# Shaping a nanobody against a Plantibacter NIPSNAP protein

The surface this nanobody covers is a mostly helical stretch and an adjoining loop on a NIPSNAP family protein from Plantibacter. It mixes hydrophobic side chains with glutamates and an arginine.

Target sequence: MITIHLRYRIDPEQLDTFTEYGRRWIRLVNRLGGDHHGYFLPAEGDNDEAFALFTFPSLAAYEQYRIAAETDPECIEAYELVRGTGCILRFERRFQRPLFGDERDEESQA

Starting nanobody: QVQLVETGGGLVQPGGSLRLSCTASGFTLSDNINTWYRQAPGKQRELVAVIASRSNLTNYTDSVRGRFTISRDNTKNMVYLQMNSLKPEDTAVYYCNVLLGPSWGQGTQVTVSS

Structure prediction before any mutation:
Amino acid sequence: MITIHLRYRIDPEQLDTFTEYGRRWIRLVNRLGGDHHGYFLPAEGDNDEAFALFTFPSLAAYEQYRIAAETDPECIEAYELVRGTGCILRFERRFQRPLFGDERDEESQA
Amino acid sequence: QVQLVETGGGLVQPGGSLRLSCTASGFTLSDNINTWYRQAPGKQRELVAVIASRSNLTNYTDSVRGRFTISRDNTKNMVYLQMNSLKPEDTAVYYCNVLLGPSWGQGTQVTVSS
Repeated sequence: MITIHLRYRIDPEQLDTFTEYGRRWIRLVNRLGGDHHGYFLPAEGDNDEAFALFTFPSLAAYEQYRIAAETDPECIEAYELVRGTGCILRFERRFQRPLFGDERDEESQA
Repeated sequence: QVQLVETGGGLVQPGGSLRLSCTASGFTLSDNINTWYRQAPGKQRELVAVIASRSNLTNYTDSVRGRFTISRDNTKNMVYLQMNSLKPEDTAVYYCNVLLGPSWGQGTQVTVSS
């Protein structure tokens, strides 16, 4: 299993737009074979940082998700939601092995 | 300067065909996800067809599936929309673009009327 960490720098004046973007991607990742763990939005402290976490069975499964998303109409609409807005200033993507503390860890270590 | 220009629109009868063309300058279309959108009077712009970056994988909105075909000619740096079995509901201004691309151009008018 592989977990994708996304760290976003966002425009805090456009948090409503980013929230809708995140809501759509939670569903889209799940539909396209992932397991989304949620978006983590600004609350207290810094007002311009957000995170998202989701897991795929393998890097190959993640690559198939990326390929499918390129021509998926709902994925295109989600990307277009932030088109030209400046809502997402930048993001970083990291790939890590998950440790959930439950039976899923036996699959990851197998 | 990145620019996309749509041509090939016109007036056709129901059941007719048209081929729209999209010419790109300033970049390579096959490095990008290429899209066709349309906007009918009083409606929001909607995705019609898409072709993936660096491959020929395609997808369509349900209302045009089986009637429209998106294609790309890498030697001419052009994207096309072949529209067959046209219906009055296909009447709209058609726009090409790339995903997260520049501002919308003028588009090309397609009118399907008996």

Numbering runs sequentially along each chain, without an antibody numbering scheme. All structures and effects on binding here come from computer prediction, not from laboratory measurement. Each round alters the baseline, the best nanobody so far.

## Round 1

Q: The binder's Leu99, in CDR3, rests against target Ile76 and Tyr79. What does L99R do?

A: It is predicted to be harmless, with no clear gain, so the baseline stands. Arginine keeps the Tyr79 contact, probably through its hydrocarbon stem, but loses Ile76. The binder's Leu100 also loses Tyr79.

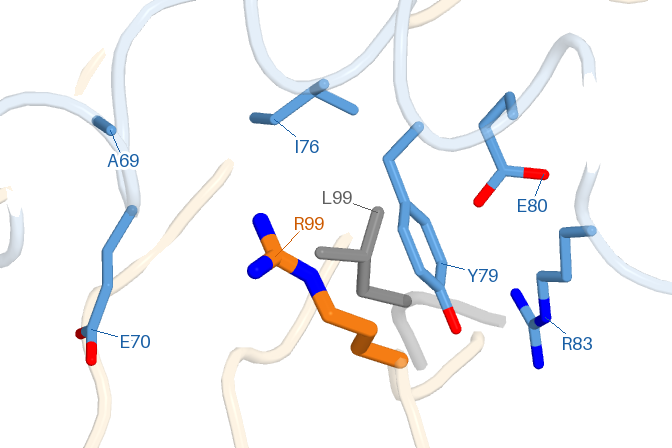
L99R near target Glu70, Ile76, Tyr79 and Glu80, with the old side chain gray, the new one orange and target residues blue. Dashes in these pictures mark polar contacts in a single prediction; a bond that most other predictions lack is treated as absent in the text.

## Round 2

Q: The binder's Val98, in CDR3, makes a backbone hydrogen bond to target Arg83. What about V98I?

A: This substitution is predicted to be helpful and joins the baseline. The bond persists and no contact is added, so the larger side chain may work by steadying the nanobody itself.

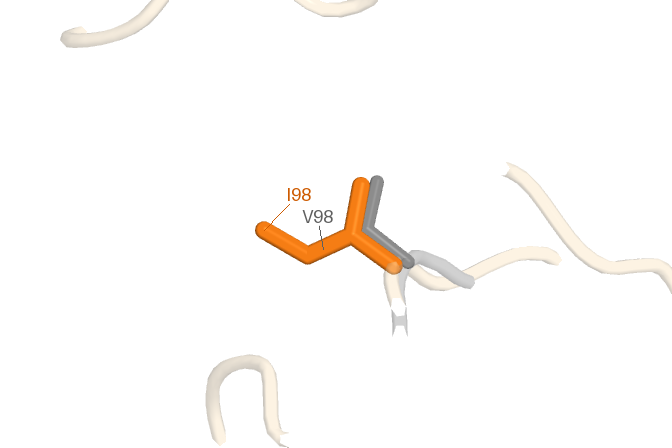
V98I, with no target residue close enough to draw.

## Round 3

Q: The binder's Ile98 now makes that bond to target Arg83. How does I98Y fare?

A: Tyrosine is predicted to be harmful, and the nanobody cannot be placed reliably. The ring may fit poorly at the base of CDR3.

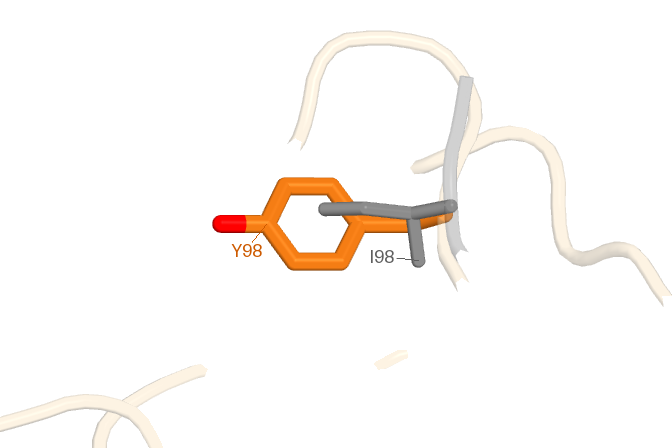
I98Y, with no target residue in range.

## Round 4

Q: The binder's Ile33 (CDR1) leans on target Glu70, while its Ser53 (CDR2) hydrogen-bonds to that glutamate through backbone and side chain. What follows from I33T with S53L?

A: The pair is predicted to be very harmful, leaving the binding mode uncertain. Leucine lacks serine's hydroxyl and threonine offers less hydrophobic surface, so either could be responsible.

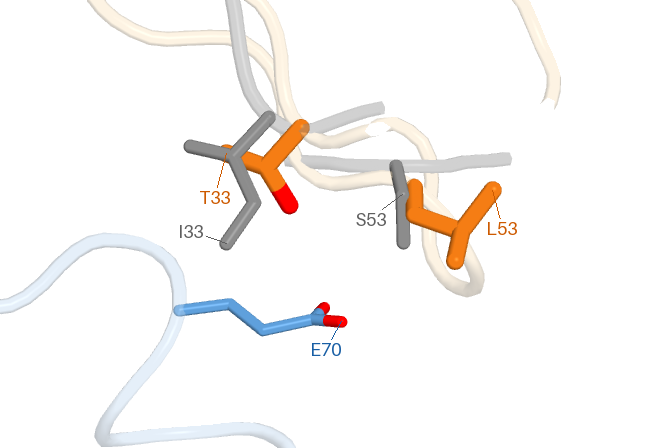
I33T and S53L beside target Glu70.

## Round 5

Q: In CDR3, the binder's Asn97 grazes target Arg83. Its Leu100 contacts target Tyr79 and Arg83 and makes a backbone hydrogen bond to Glu80. What do N97D and L100F bring?

A: Together they are predicted to be harmful. Asp97 forms a salt bridge with Arg83 but sits near the like-charged Glu80, and Phe100 keeps only Tyr79. Repulsion or lost contacts may outweigh the bridge.

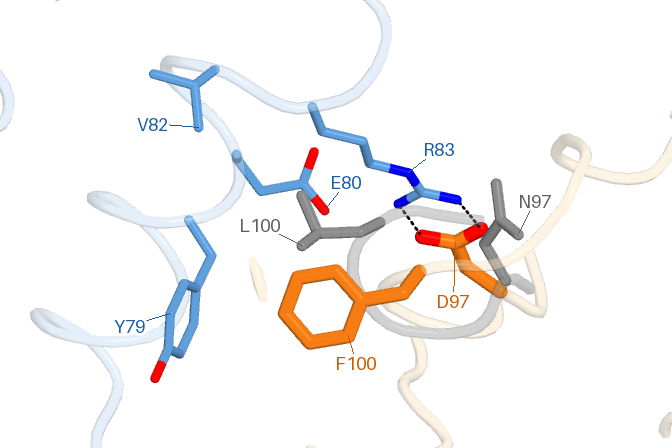
N97D and L100F with target Tyr79, Glu80, Val82 and Arg83.

## Round 6

Q: The backbone of the binder's Pro102, in CDR3, hydrogen-bonds to target Arg83. What happens with P102I?

A: It is predicted to be strongly harmful, and no dependable complex emerges. Proline's ring restricts the backbone and may hold the loop in shape.

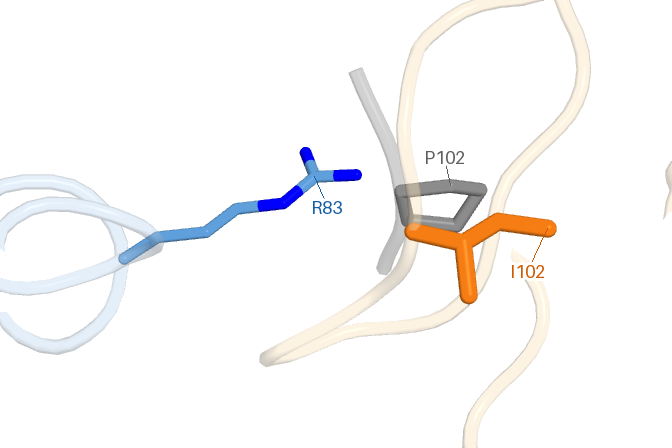
P102I beside target Arg83.

## Round 7

Q: The binder's Leu57 (CDR2) brushes target Ile67 and Thr71, and its Asn97 brushes target Arg83. How do L57A and N97L play out?

A: The combination is predicted to be harmful. Ala57 just reaches Thr71, and Leu97 still skims Arg83. Such marginal contacts explain little and single out neither substitution.

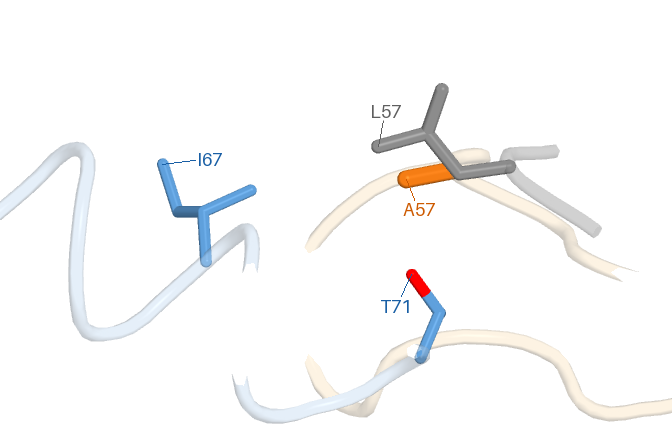
L57A with target Ile67 and Thr71.

## Round 8

Q: The binder's Ile98 meets target Arg83 through its backbone. What is the effect of I98R?

A: Arginine is predicted to be severely harmful, with no trustworthy placement. A long, charged side chain may disrupt the nanobody's own packing here.

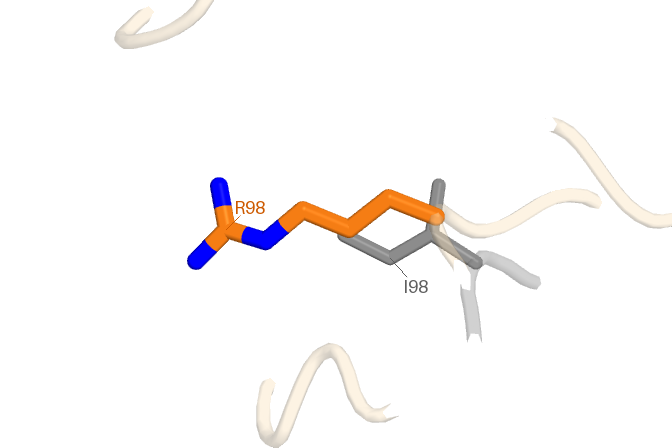
I98R, with no target residue near enough to show.

## Round 9

Q: The binder's Leu57 lightly touches target Ile67 and Thr71, while its Leu99 lies against target Ile76, Tyr79 and Glu80. What about L57N with L99F?

A: These are predicted to be very harmful, and the complex is poorly defined. A rigid ring might crowd the helix, though the polar Asn57 could also be to blame.

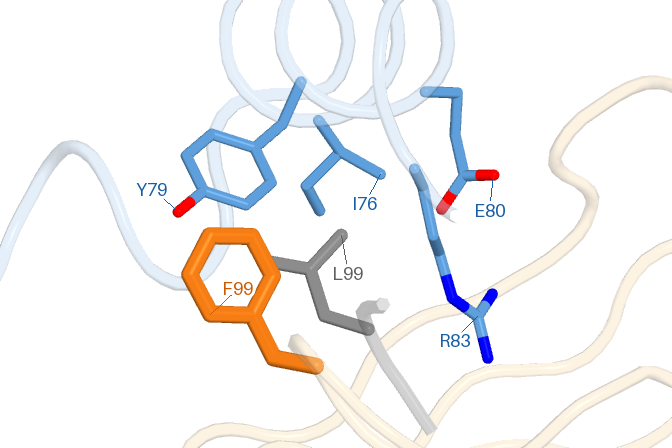
L99F with target Ile76, Tyr79, Glu80 and Arg83.

## Round 10

Q: The binder's Ile33 sits against target Glu70. What does I33V do?

A: Trimming one carbon is predicted to be helpful, and Val33 is carried forward. It still touches Glu70. The contacts do not explain the gain, although a smaller side chain may fit more comfortably.

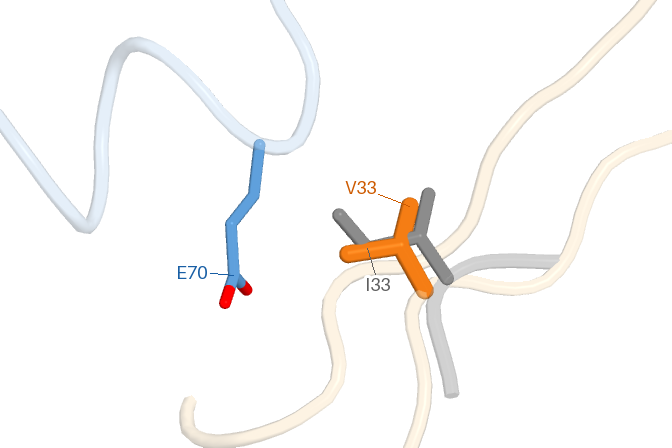
I33V beside target Glu70.

## Round 11

Q: The binder's Val33 now covers target Glu70. How does V33N compare?

A: Asparagine is predicted to be highly harmful, and the docking becomes uncertain. Since isoleucine and valine both hold the contact, the position probably favors a branched hydrophobic side chain.

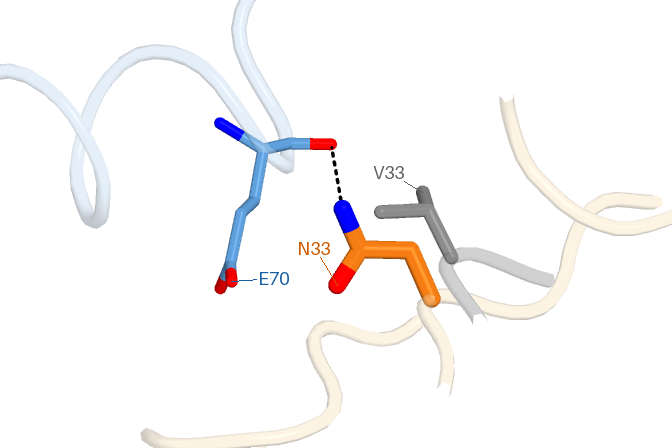
V33N beside target Glu70.

## Round 12

Q: The binder's Val33 contacts target Glu70, and its Ile98 backbone bonds to target Arg83. What comes of V33I with I98L?

A: The pair is predicted to be very harmful, with no reliable arrangement. The round 2 design docked with Ile33 and differs only at position 98, which implicates leucine. Unlike valine and isoleucine, it lacks a branch at the beta carbon, a feature that favors an extended backbone.

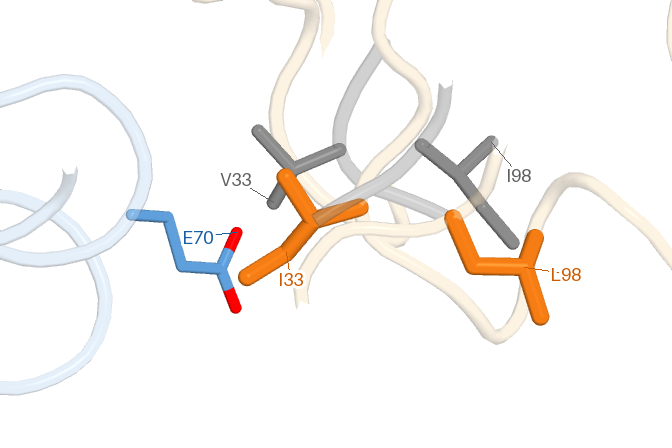
V33I and I98L, with target Glu70.

## Round 13

Q: The binder's Ser55 (CDR2) has no consistent target contact, and its Leu99 rests on target Ile76 and Tyr79. What do S55D and L99Q do?

A: They are predicted to be markedly harmful, leaving the nanobody's position unresolved. Glutamine may cover the hydrophobic patch poorly, or aspartate may disfavor this acidic surface.

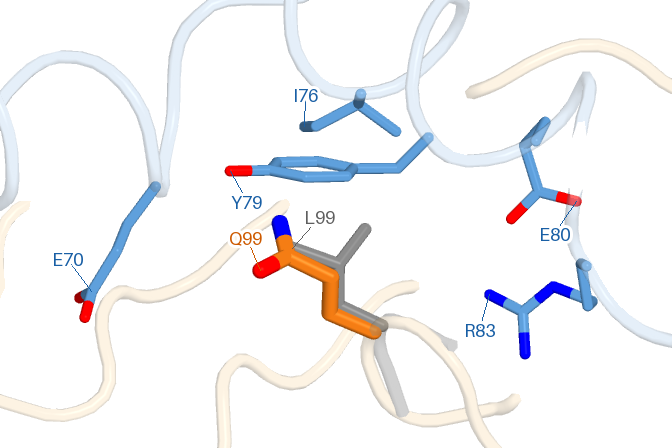
L99Q with target Glu70, Ile76, Tyr79, Glu80 and Arg83.

## Round 14

Q: With Val33 in place, the binder's Ile98 still bonds to target Arg83 through its backbone. How does I98R fare in this setting?

A: Again it is predicted to be very harmful. Arg98 keeps the backbone bond, and the binder's Tyr37 gains a hydrogen bond to target Glu80, but its Pro102 loses the bond to Arg83. This suggests a disturbed CDR3.

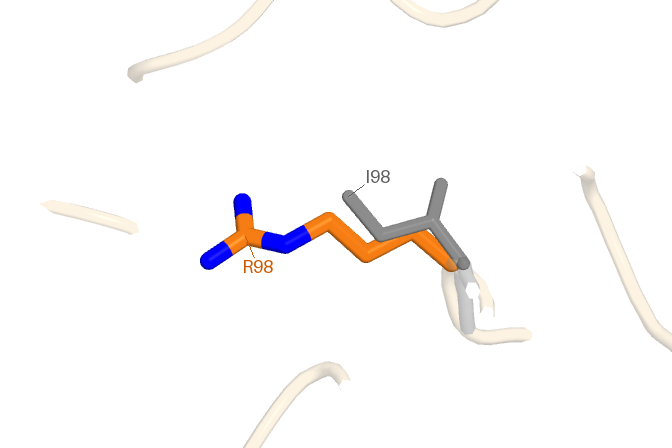
I98R, with no target residue within drawing distance.

## Round 15

Q: The binder's Leu99 touches target Ile76 and Tyr79, and its Leu100 also meets Tyr79. What about L99P with L100T?

A: This pairing is predicted to be strongly harmful, and no convincing complex forms. Proline may bend the loop, and both replacements offer less hydrophobic reach.

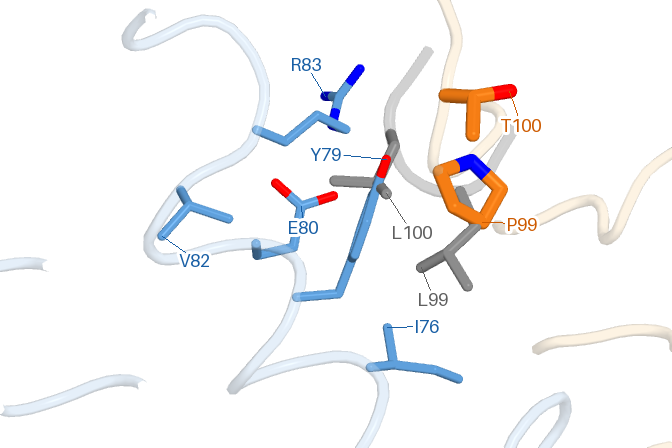
L99P and L100T with target Ile76, Tyr79, Glu80, Val82 and Arg83.

## Round 16

Q: Starting from the binder's Leu99 against target Ile76 and Tyr79, what does L99E do?

A: Glutamate is predicted to be severely harmful, with no secure docking. Arginine was tolerated here, so the sign of the charge probably matters, with target Glu70 and Glu80 nearby.

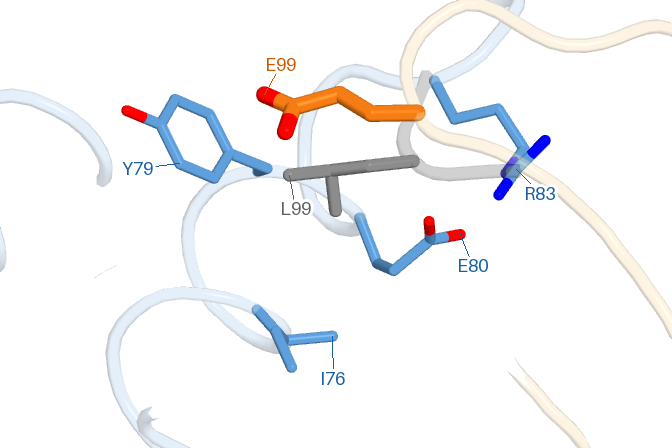
L99E laid onto the earlier design's pose, with target Ile76, Tyr79, Glu80 and Arg83.

## Round 17

Q: The binder's Val50 (CDR2) nestles against target Thr71 and Ile76, and its Leu100 against target Tyr79. What follows from V50Q with L100R?

A: Together they are predicted to be very harmful, and the placement is unreliable. Both put polar groups into hydrophobic contacts, and Arg100 might repel target Arg83. Their effects cannot be separated.

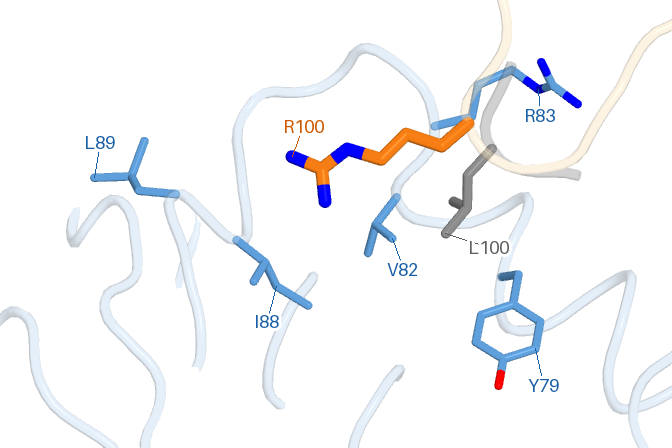
L100R laid onto the earlier design's pose, with target Tyr79, Val82, Arg83, Ile88 and Leu89.

## Round 18

Q: The binder's Leu99 contacts target Ile76 and Tyr79, and its Gly101 (CDR3) makes a backbone hydrogen bond to target Arg83. What about L99R with G101N?

A: The pair is predicted to be helpful, and both enter the baseline. Arg99 lies on Tyr79 and hydrogen-bonds to the backbone of target Glu70. Asn101 keeps the Arg83 bond, while the binder's Pro102 loses its own. The binder's framework Tyr37 gains hydrogen bonds to target Glu80 and Arg83.

This polar network may explain the gain. L99R alone made little difference in an earlier background and G101N is untested alone, so the credit stays with the pair.

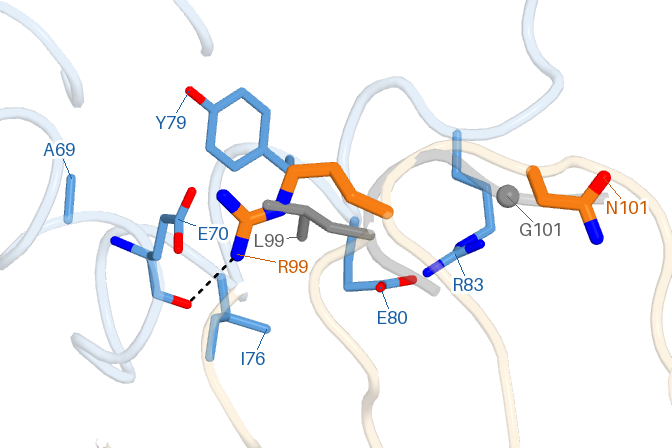
L99R and G101N with target Glu70, Ile76, Tyr79, Glu80 and Arg83.

## Round 19

Q: The binder's Leu100 rests on target Tyr79. What does L100T do by itself?

A: It is predicted to be harmful. Thr100 makes no lasting contact and the binder's Asn97 slips off target Arg83, although its Arg99 gains a hydrogen bond to Tyr79. Threonine is probably too short to replace leucine's packing.

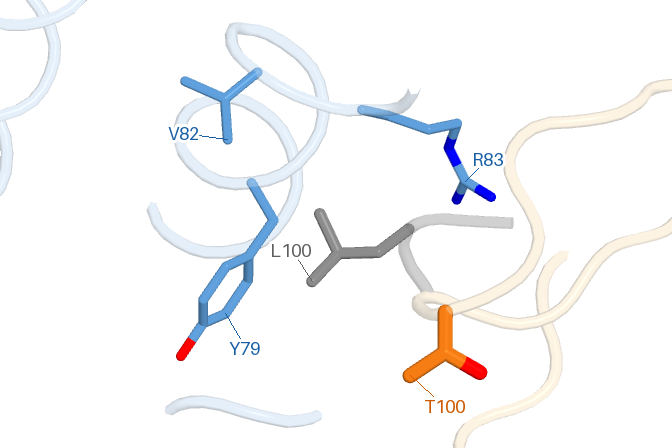
L100T with target Tyr79, Val82 and Arg83.

## What this target wants

The best design comes from round 18 and carries I33V, V98I, L99R and G101N. Its predicted binding is far better than the starting nanobody's, with moderate confidence in the modelled interface.

Final nanobody: QVQLVETGGGLVQPGGSLRLSCTASGFTLSDNVNTWYRQAPGKQRELVAVIASRSNLTNYTDSVRGRFTISRDNTKNMVYLQMNSLKPEDTAVYYCNIRLNPSWGQGTQVTVSS

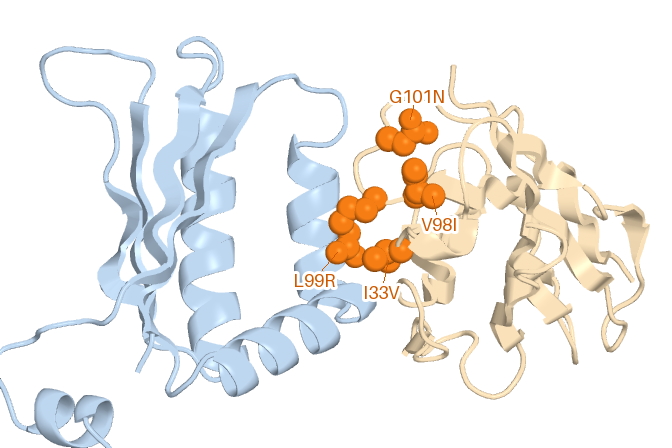
The final complex, with the target pale blue, the binder pale orange and the side chains that differ from the start as orange spheres.

The predictions favor hydrophobic cover along the helical surface: the binder's Val33 on target Glu70, Leu47 on Pro73 and Ile76, Val50 on Thr71 and Ile76, and Leu100 on Tyr79. The binder's Ser53 and Asn59 add hydrogen bonds to target Glu70 and Thr71, respectively. Target Arg83 is held by the backbone of binder positions 98 and 101, the hydroxyl of Tyr37, and packing from Asn97 and Trp104.

Within CDR3, the predictions favor beta-branched isoleucine at 98, arginine at 99 paired with asparagine at 101, and proline at 102. They disfavor asparagine at 33, tyrosine, arginine or leucine at 98, negative charge at 99, threonine at 100 and isoleucine at 102.